Mutating a nanobody against a pentatricopeptide repeat protein

The starting design was a 120-residue nanobody (VHH) that sat against a mostly helical patch on a pentatricopeptide repeat superfamily protein from fabids. All structures and binding outcomes here were predicted, with nothing measured.

Target sequence: MGFHSQVFVVSAVIDAYAKCGDIGSARMTFSQSFRSGDVVIYNAMIMACAHHGLDKEAMGIFEKMKLARIKPSQATYVSVISACGHVGQVDLGRLLFESMNSDSKMETISEDIYGCIVDMLSRSGYLEDARQMIEGMPYTPWPAILRSLLSGCRIHGNIELGEWTAKRLVQLVPENDVPYVLLSKVYSEGGSWEDATKIRREMIERGVLKNTGYSWIEV

Starting nanobody: QVQLQESGGGLVQPGGSLRLSCAASGSTISGYDVGWYRQDPGKGRELVALILDDGLAFYAGSVKGRFTISRDNAKNTVYLEMSSLKPEDTAVYYCNASYMAGGRRTGQFWGQGTQVTVSS

Folding the sequences together gives this model.
Amino acid sequence: MGFHSQVFVVSAVIDAYAKCGDIGSARMTFSQSFRSGDVVIYNAMIMACAHHGLDKEAMGIFEKMKLARIKPSQATYVSVISACGHVGQVDLGRLLFESMNSDSKMETISEDIYGCIVDMLSRSGYLEDARQMIEGMPYTPWPAILRSLLSGCRIHGNIELGEWTAKRLVQLVPENDVPYVLLSKVYSEGGSWEDATKIRREMIERGVLKNTGYSWIEV
Amino acid sequence: QVQLQESGGGLVQPGGSLRLSCAASGSTISGYDVGWYRQDPGKGRELVALILDDGLAFYAGSVKGRFTISRDNAKNTVYLEMSSLKPEDTAVYYCNASYMAGGRRTGQFWGQGTQVTVSS
């Protein structure tokens, strides 16, 4: 009766500790709660490990849940693929994505899975592979997935794909400053200062102002 | 500084078995994650199996249940036991060792590869 509400509270506490940098308290909370057998608690702890670059611990917890006969959910795969992304273990992340497909015969792969695989590929510089994933998925691209690719284009200096991505992102969120700012950085960091100036001028001419709802601080 | 040498490839009939070995020299394989990759001519390398330094193993769906990766740190060697081989398994197989430095996966070392051919 009250156990389900306790599970969601516990998972939120684990997440909060991880985001505050206190992985030790997240572990303690998990150790006190994992016996409930709820996949949500396992997913929270795996994601906490991912945020701290503890990919081996994340994989160990994934194995622990399977040995406890707790069926991994798509959220579980988001967590383990994210762990791969944070440490640059791209090949393992791809293998986990493909393994989920084989095991989940009837389930449609969620947008969250595509989001995390694209984010992993983009962070690690596999930008064309990320583009192909976006073009091949059975969903219309959304702002967050395009922002992940655009951020990757900035980090890895891919001007052409940055332009492609920013164009599409502007079409989806025309009042948002993020695509203009990110594309300007793609240009300036790639040495195309005239283009960087031009895109910033275009943002101003269209009346696009800084939007506090889209923060650069989160990474 | 680790150097890797694959062996155990060859020609085998469908349904047959092979055991690939990845022998390390110049450094211990202990502490490395080791993967077996395969590559068709003109294509990229695909991860087939991965064994972490603590022994946890992962497999591509196409080989799950047919291939087994294992490590013997005392012999400085990683193995890929391949059974129920199919013509689709025909490829050059490469061993890869990698480790973490500075909190990220870094330092990758490749062998020269060993040919596996499955044909009737």

Numbering runs sequentially along each chain, without an antibody scheme. The nanobody's CDR2 residues Leu50, Leu52, Leu56 and Phe58 covered a hydrophobic patch around target Met59, Phe62 and Leu92, while its Asp33 and Asp53 formed salt bridges with target Lys56. Framework Tyr37 and Leu47 met target Asp91 and Leu95, and CDR3 lay along target His86 to Gln89. Each design was compared with the best so far, called the template, and all mutations were in the nanobody.

Against the starting template, p.Leu52Tyr was predicted to bind far worse. The CDR2 leucine had rested on target Lys56 and Met59. The larger ring may not have fitted these surroundings, but the variant had no reliable placement to inspect.

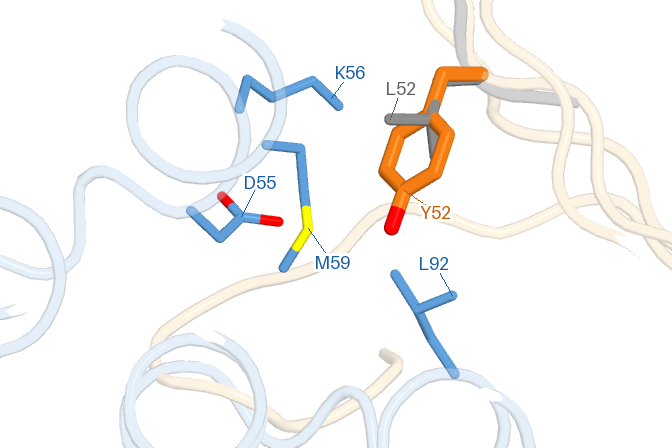
p.Leu52Tyr overlaid on the earlier pose near target Asp55, Lys56, Met59 and Leu92, with the old side chain gray, the new one orange and target residues blue. These views use one predicted model apiece and draw its polar contacts as dashes; the text follows the consensus of the predictions, so the two can differ.

The CDR3 design p.Ala101Arg + p.Arg104Gly + p.Arg105Pro was a drop, with much weaker predicted binding. Ala101 had no stable contact, but Arg104 and Arg105 had hydrogen-bonded to the backbone of target His86 and Val87. Proline lacks a backbone NH and glycine loosens loops, so either could have hurt, though the pose was too uncertain to assign blame.

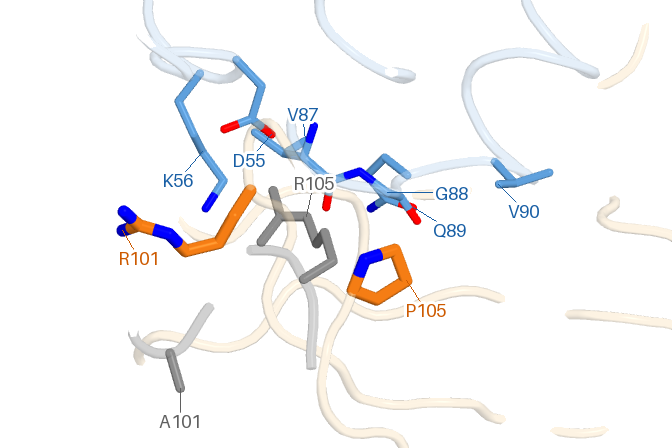
p.Arg105Pro and p.Ala101Arg overlaid on the earlier pose near target Asp55, Lys56 and Val87 to Val90.

For p.Leu50Phe, the computed outcome was a wash, and the template stayed. Both hydrophobic side chains leaned on target Leu92, and the ring found no additional partner.

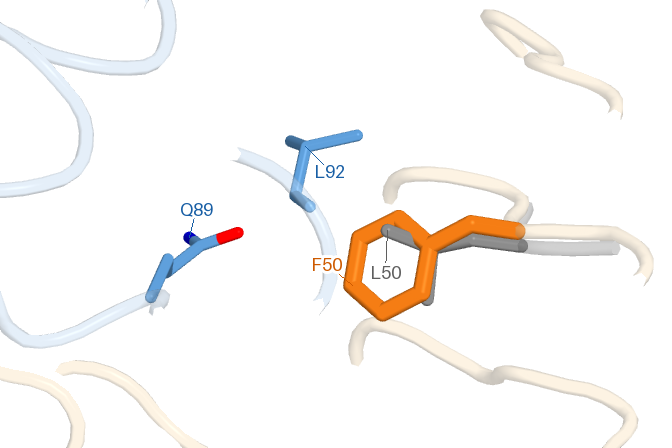
p.Leu50Phe with target Gln89 and Leu92.

Set against the template, p.Tyr59Lys showed superior predicted binding and replaced it. Either side chain at this CDR2 position only grazed target Leu95. Nanobody Arg104 picked up contact with target Val87, but nothing at the mutated site explained the gain.

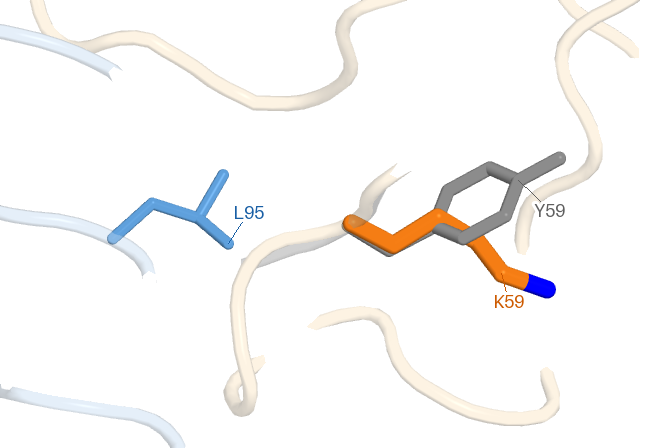
p.Tyr59Lys with target Leu95.

The p.Met100Tyr design was discarded, with far poorer modelled binding. This CDR3 methionine had nestled against target Val87. A rigid ring may have been harder to accommodate here, but no dependable pose emerged.

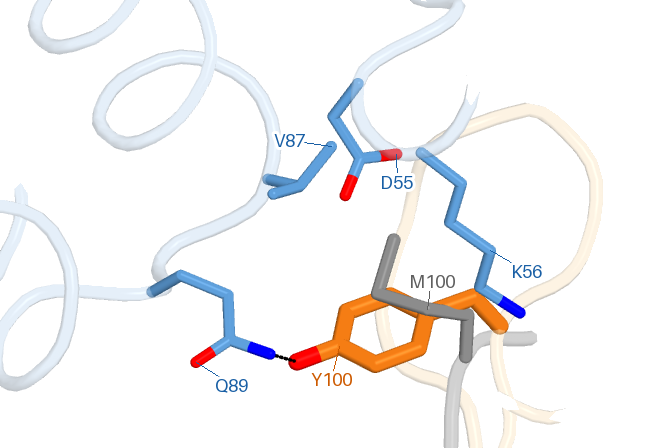
p.Met100Tyr with target Asp55, Lys56, Val87 and Gln89.

The predicted outcome for p.Asp54Gln was a gain, making it the template. The CDR2 aspartate had no lasting contact, whereas glutamine lay against target Lys56 and hydrogen-bonded to its backbone, plausibly thanks to its longer reach and amide donor. Nanobody Arg105 also gained a salt bridge with target Asp55, while nanobody Leu52 lost touch with target Lys56.

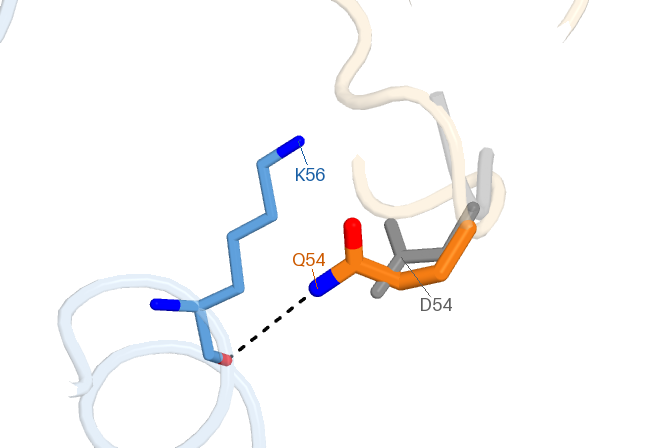
p.Asp54Gln with target Lys56.

Compared with that template, p.Phe58Gln was far inferior in predicted binding. The phenylalanine had bridged target Met59, Phe62, Leu92 and Leu96. A polar amide probably could not replace a ring in that oily cluster, and the variant could not be placed with confidence.

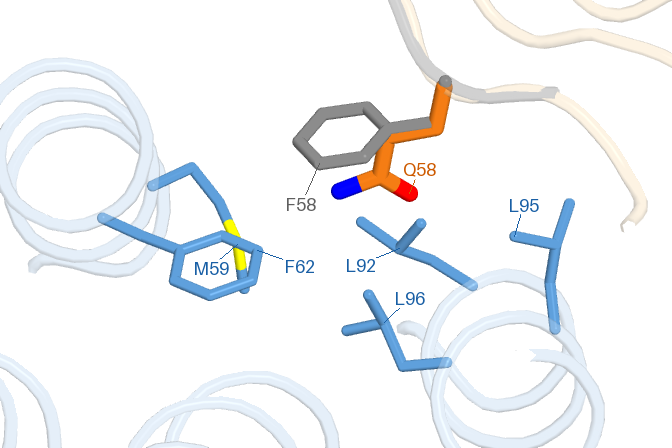
p.Phe58Gln overlaid on the earlier pose near target Met59, Phe62, Leu92, Leu95 and Leu96.

The p.Leu52Ile design was rejected, with much worse expected binding and an unresolved pose. Leucine had contacted target Met59. Isoleucine is similarly hydrophobic but branches nearer the backbone, suggesting that shape mattered.

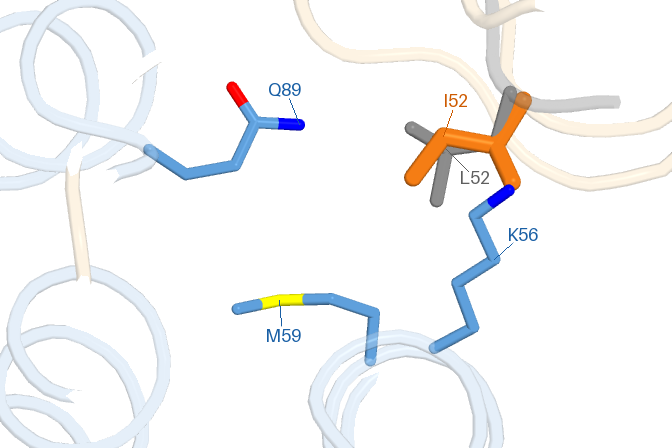
p.Leu52Ile overlaid on the earlier pose near target Lys56, Met59 and Gln89.

Retried on the template carrying Lys59 and Gln54, p.Leu50Phe gave a large predicted loss. The ring kept target Leu92 and reached target Gln89, but the nanobody shifted. Its earlier neutrality suggested that room for this bulk depended on the surrounding sequence.

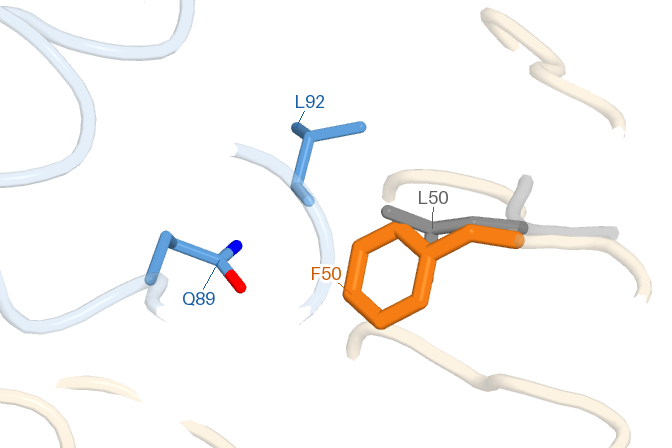
p.Leu50Phe with target Gln89 and Leu92.

The pair p.Leu56Ile + p.Lys59Tyr proved superior in modelled binding and became the template. Isoleucine kept leucine's contacts with target Met59 and Glu63, and the restored tyrosine still just skimmed target Leu95. The contacts offered no explanation, and neither mutation could be credited separately.

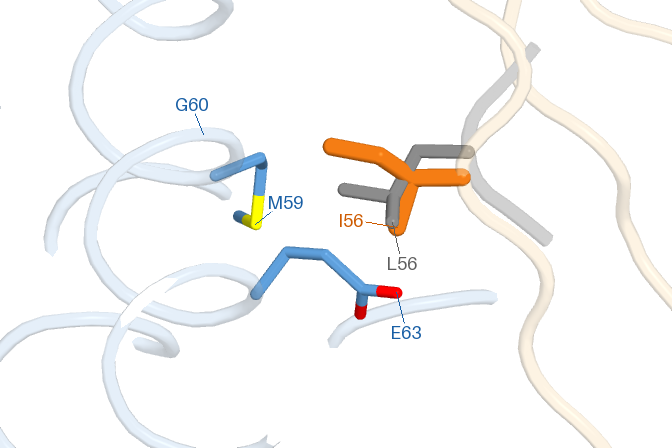
p.Leu56Ile with target Met59, Gly60 and Glu63.

The p.Met100Tyr + p.Gly103Arg design was a drop, with weaker predicted binding. Tyr100 traded target Val87 for Gln89. Gly103 had brushed target His86 and Val87, and arginine added only glancing contact with target His52, Gly53 and Gly88. Nanobody Arg105 lost its backbone hydrogen bond to target Val87, a possible cost.

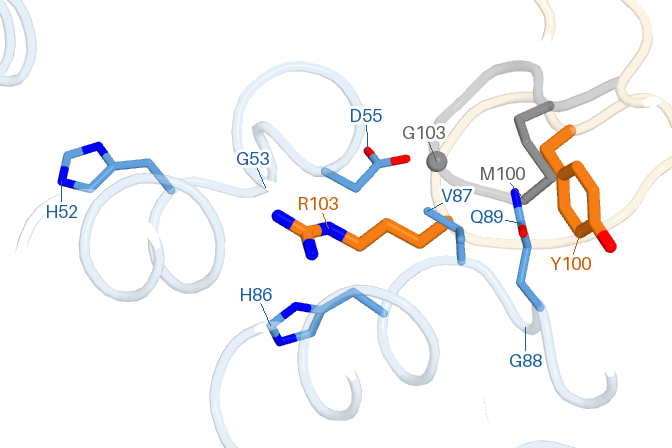
p.Met100Tyr and p.Gly103Arg with target His52, Gly53, Asp55 and His86 to Gln89.

For p.Asp33Asn + p.Leu50Phe, the computed result was a loss. By then CDR1 Asp33 only grazed target Gln89, as did asparagine. Phe50 kept target Leu92, and both it and nanobody Met100 gained contact with target Gln89. Crowding there or the removed charge might have mattered, but the cause was unclear.

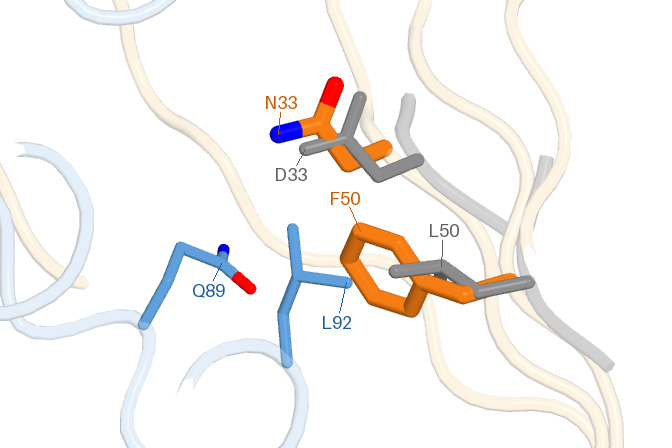
p.Leu50Phe and p.Asp33Asn with target Gln89 and Leu92.

Against the same template, p.Leu52Tyr + p.Ser98Asn + p.Met100Tyr was inferior in predicted binding. Tyr52 kept target Met59, added Lys56 and Leu92, and hydrogen-bonded to Asp55. CDR3 position 98 stayed unengaged, while Tyr100 touched target Val87 and Gln89. However, nanobody Ile56 lost target Met59 and nanobody Arg105 lost its backbone bond to target Val87, perhaps offsetting the additions.

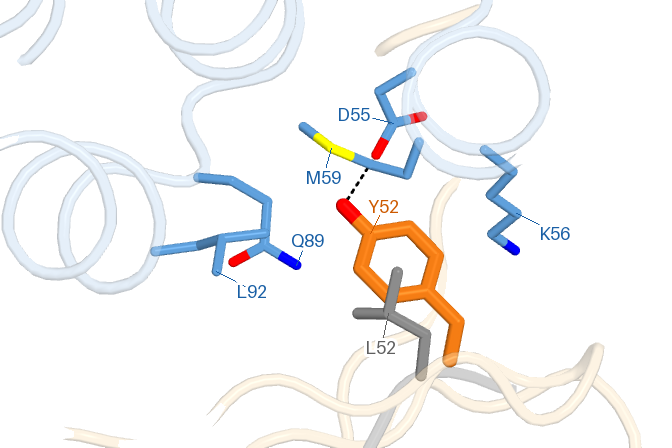
p.Leu52Tyr with target Asp55, Lys56, Met59, Gln89 and Leu92.

Alone on this template, p.Met100Tyr brought no predicted gain or loss and was not kept. Tyrosine left target Val87 for Gly88 and Gln89, hydrogen-bonding to the latter. The backbone bond to target Val87 passed from nanobody Arg105 to Arg104, which may have compensated in a way the earlier Tyr100 designs had not.

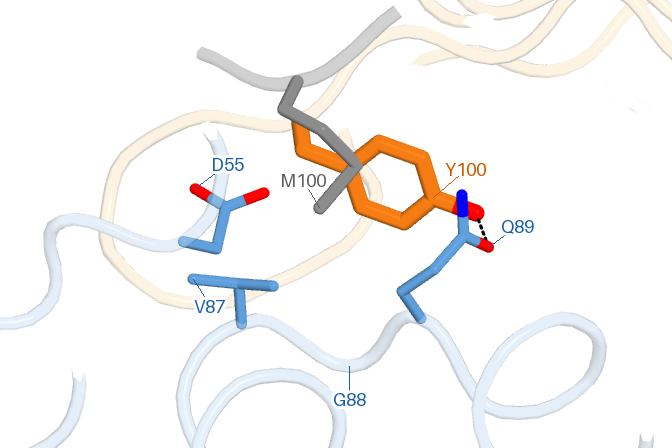
p.Met100Tyr with target Asp55, Val87, Gly88 and Gln89.

The modelled outcome for p.Leu50Phe + p.Ser98Asn was a wash, leaving the template in place. Phe50 retained the contact with target Leu92. Asn98 hydrogen-bonded to target Gln89, which serine had not done, yet this brought no net benefit.

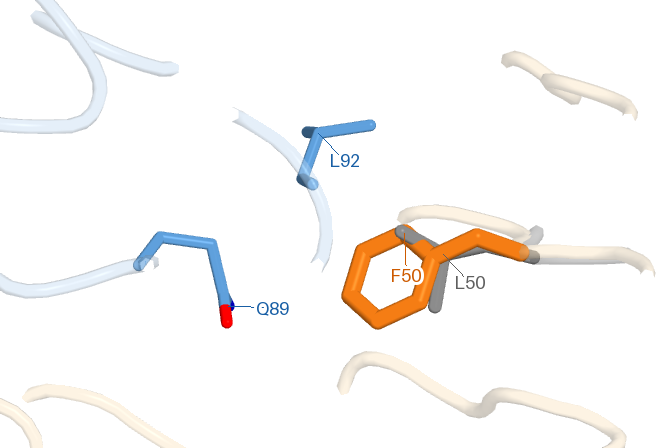
p.Leu50Phe with target Gln89 and Leu92.

Beside the template, p.Phe58Tyr + p.Arg105Thr had far inferior predicted binding and no trustworthy pose. A hydroxyl may have been unwelcome among target Met59, Phe62, Leu92 and Leu96, or threonine may have disturbed the backbone pairing with target Val87. The two effects could not be separated.

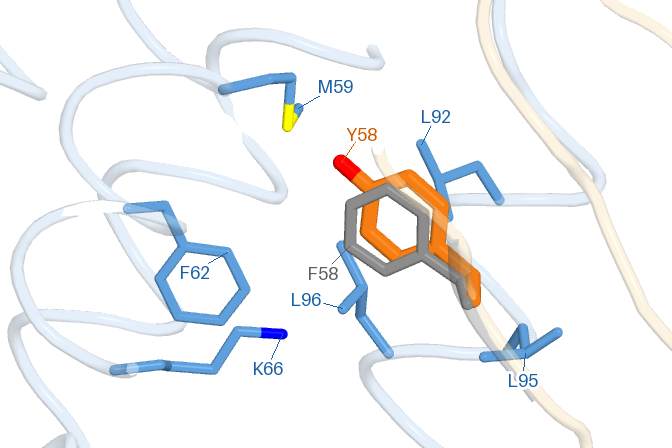
p.Phe58Tyr overlaid on the earlier pose near target Met59, Phe62, Lys66, Leu92, Leu95 and Leu96.

The p.Asp33Asn + p.Leu50Phe + p.Leu52Tyr design was a keeper, with better predicted binding. Asn33 lightly touched target Lys56 as well as Gln89, and Phe50 stayed on target Leu92. Where Leu52 had met only target Met59, tyrosine also covered Lys56 and Leu92 and hydrogen-bonded to Asp55, although nanobody Ile56 again lost target Met59. The other two mutations had lost together on this template, so Tyr52 made the difference here. Its earlier losses suggested that it needed suitable neighbors.

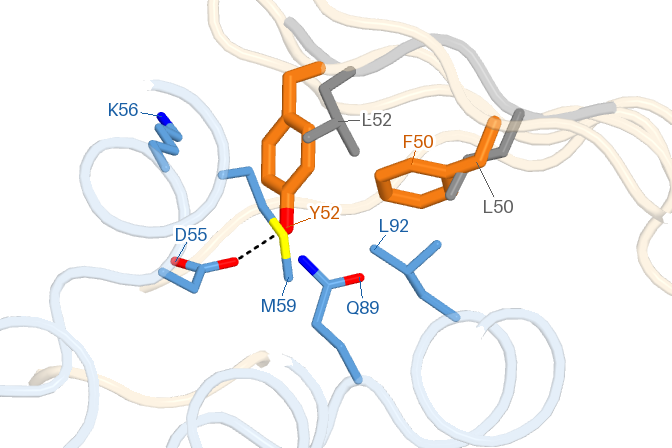
p.Leu52Tyr and p.Leu50Phe with target Asp55, Lys56, Met59, Gln89 and Leu92.

That design was the best overall, with a confidently modelled interface and far better predicted binding than the start. It carried p.Asp33Asn + p.Leu50Phe + p.Leu52Tyr + p.Asp54Gln + p.Leu56Ile.

Final nanobody: QVQLQESGGGLVQPGGSLRLSCAASGSTISGYNVGWYRQDPGKGRELVAFIYDQGIAFYAGSVKGRFTISRDNAKNTVYLEMSSLKPEDTAVYYCNASYMAGGRRTGQFWGQGTQVTVSS

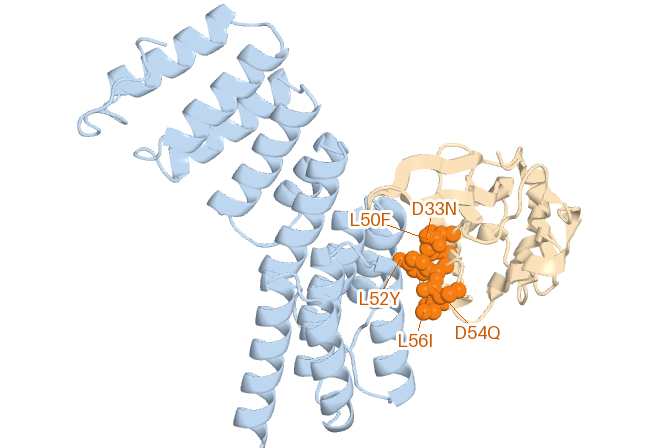
The final complex, with the target pale blue, the nanobody pale orange and side chains that differ from the start as orange spheres.

For this target, the predictions favored a hydrophobic CDR2 core with a polar rim. Nanobody Phe58 filled the cluster of target Met59, Phe62, Leu92 and Leu96, with Phe50 on target Leu92 and Ile56 against target Glu63. At the rim, nanobody Tyr52 offered a hydroxyl to target Asp55, while acidic Asp53 and the Gln54 amide engaged target Lys56. Framework Tyr37 and Leu47, never varied, held target Asp91 and Leu95. In CDR3, the best design kept hydrophobic Met100 on target Val87, with Arg104 and Arg105 bonding to the backbone of target His86 and Val87.

The predictions argued against a polar side chain at nanobody position 58, isoleucine at 52, tyrosine at 100 (neutral at best) and combinations that replaced Arg105. Extra contact with target Gln89 brought no clear reward, and the rings at nanobody positions 50 and 52 were favored only together, alongside Asn33, Gln54 and Ile56.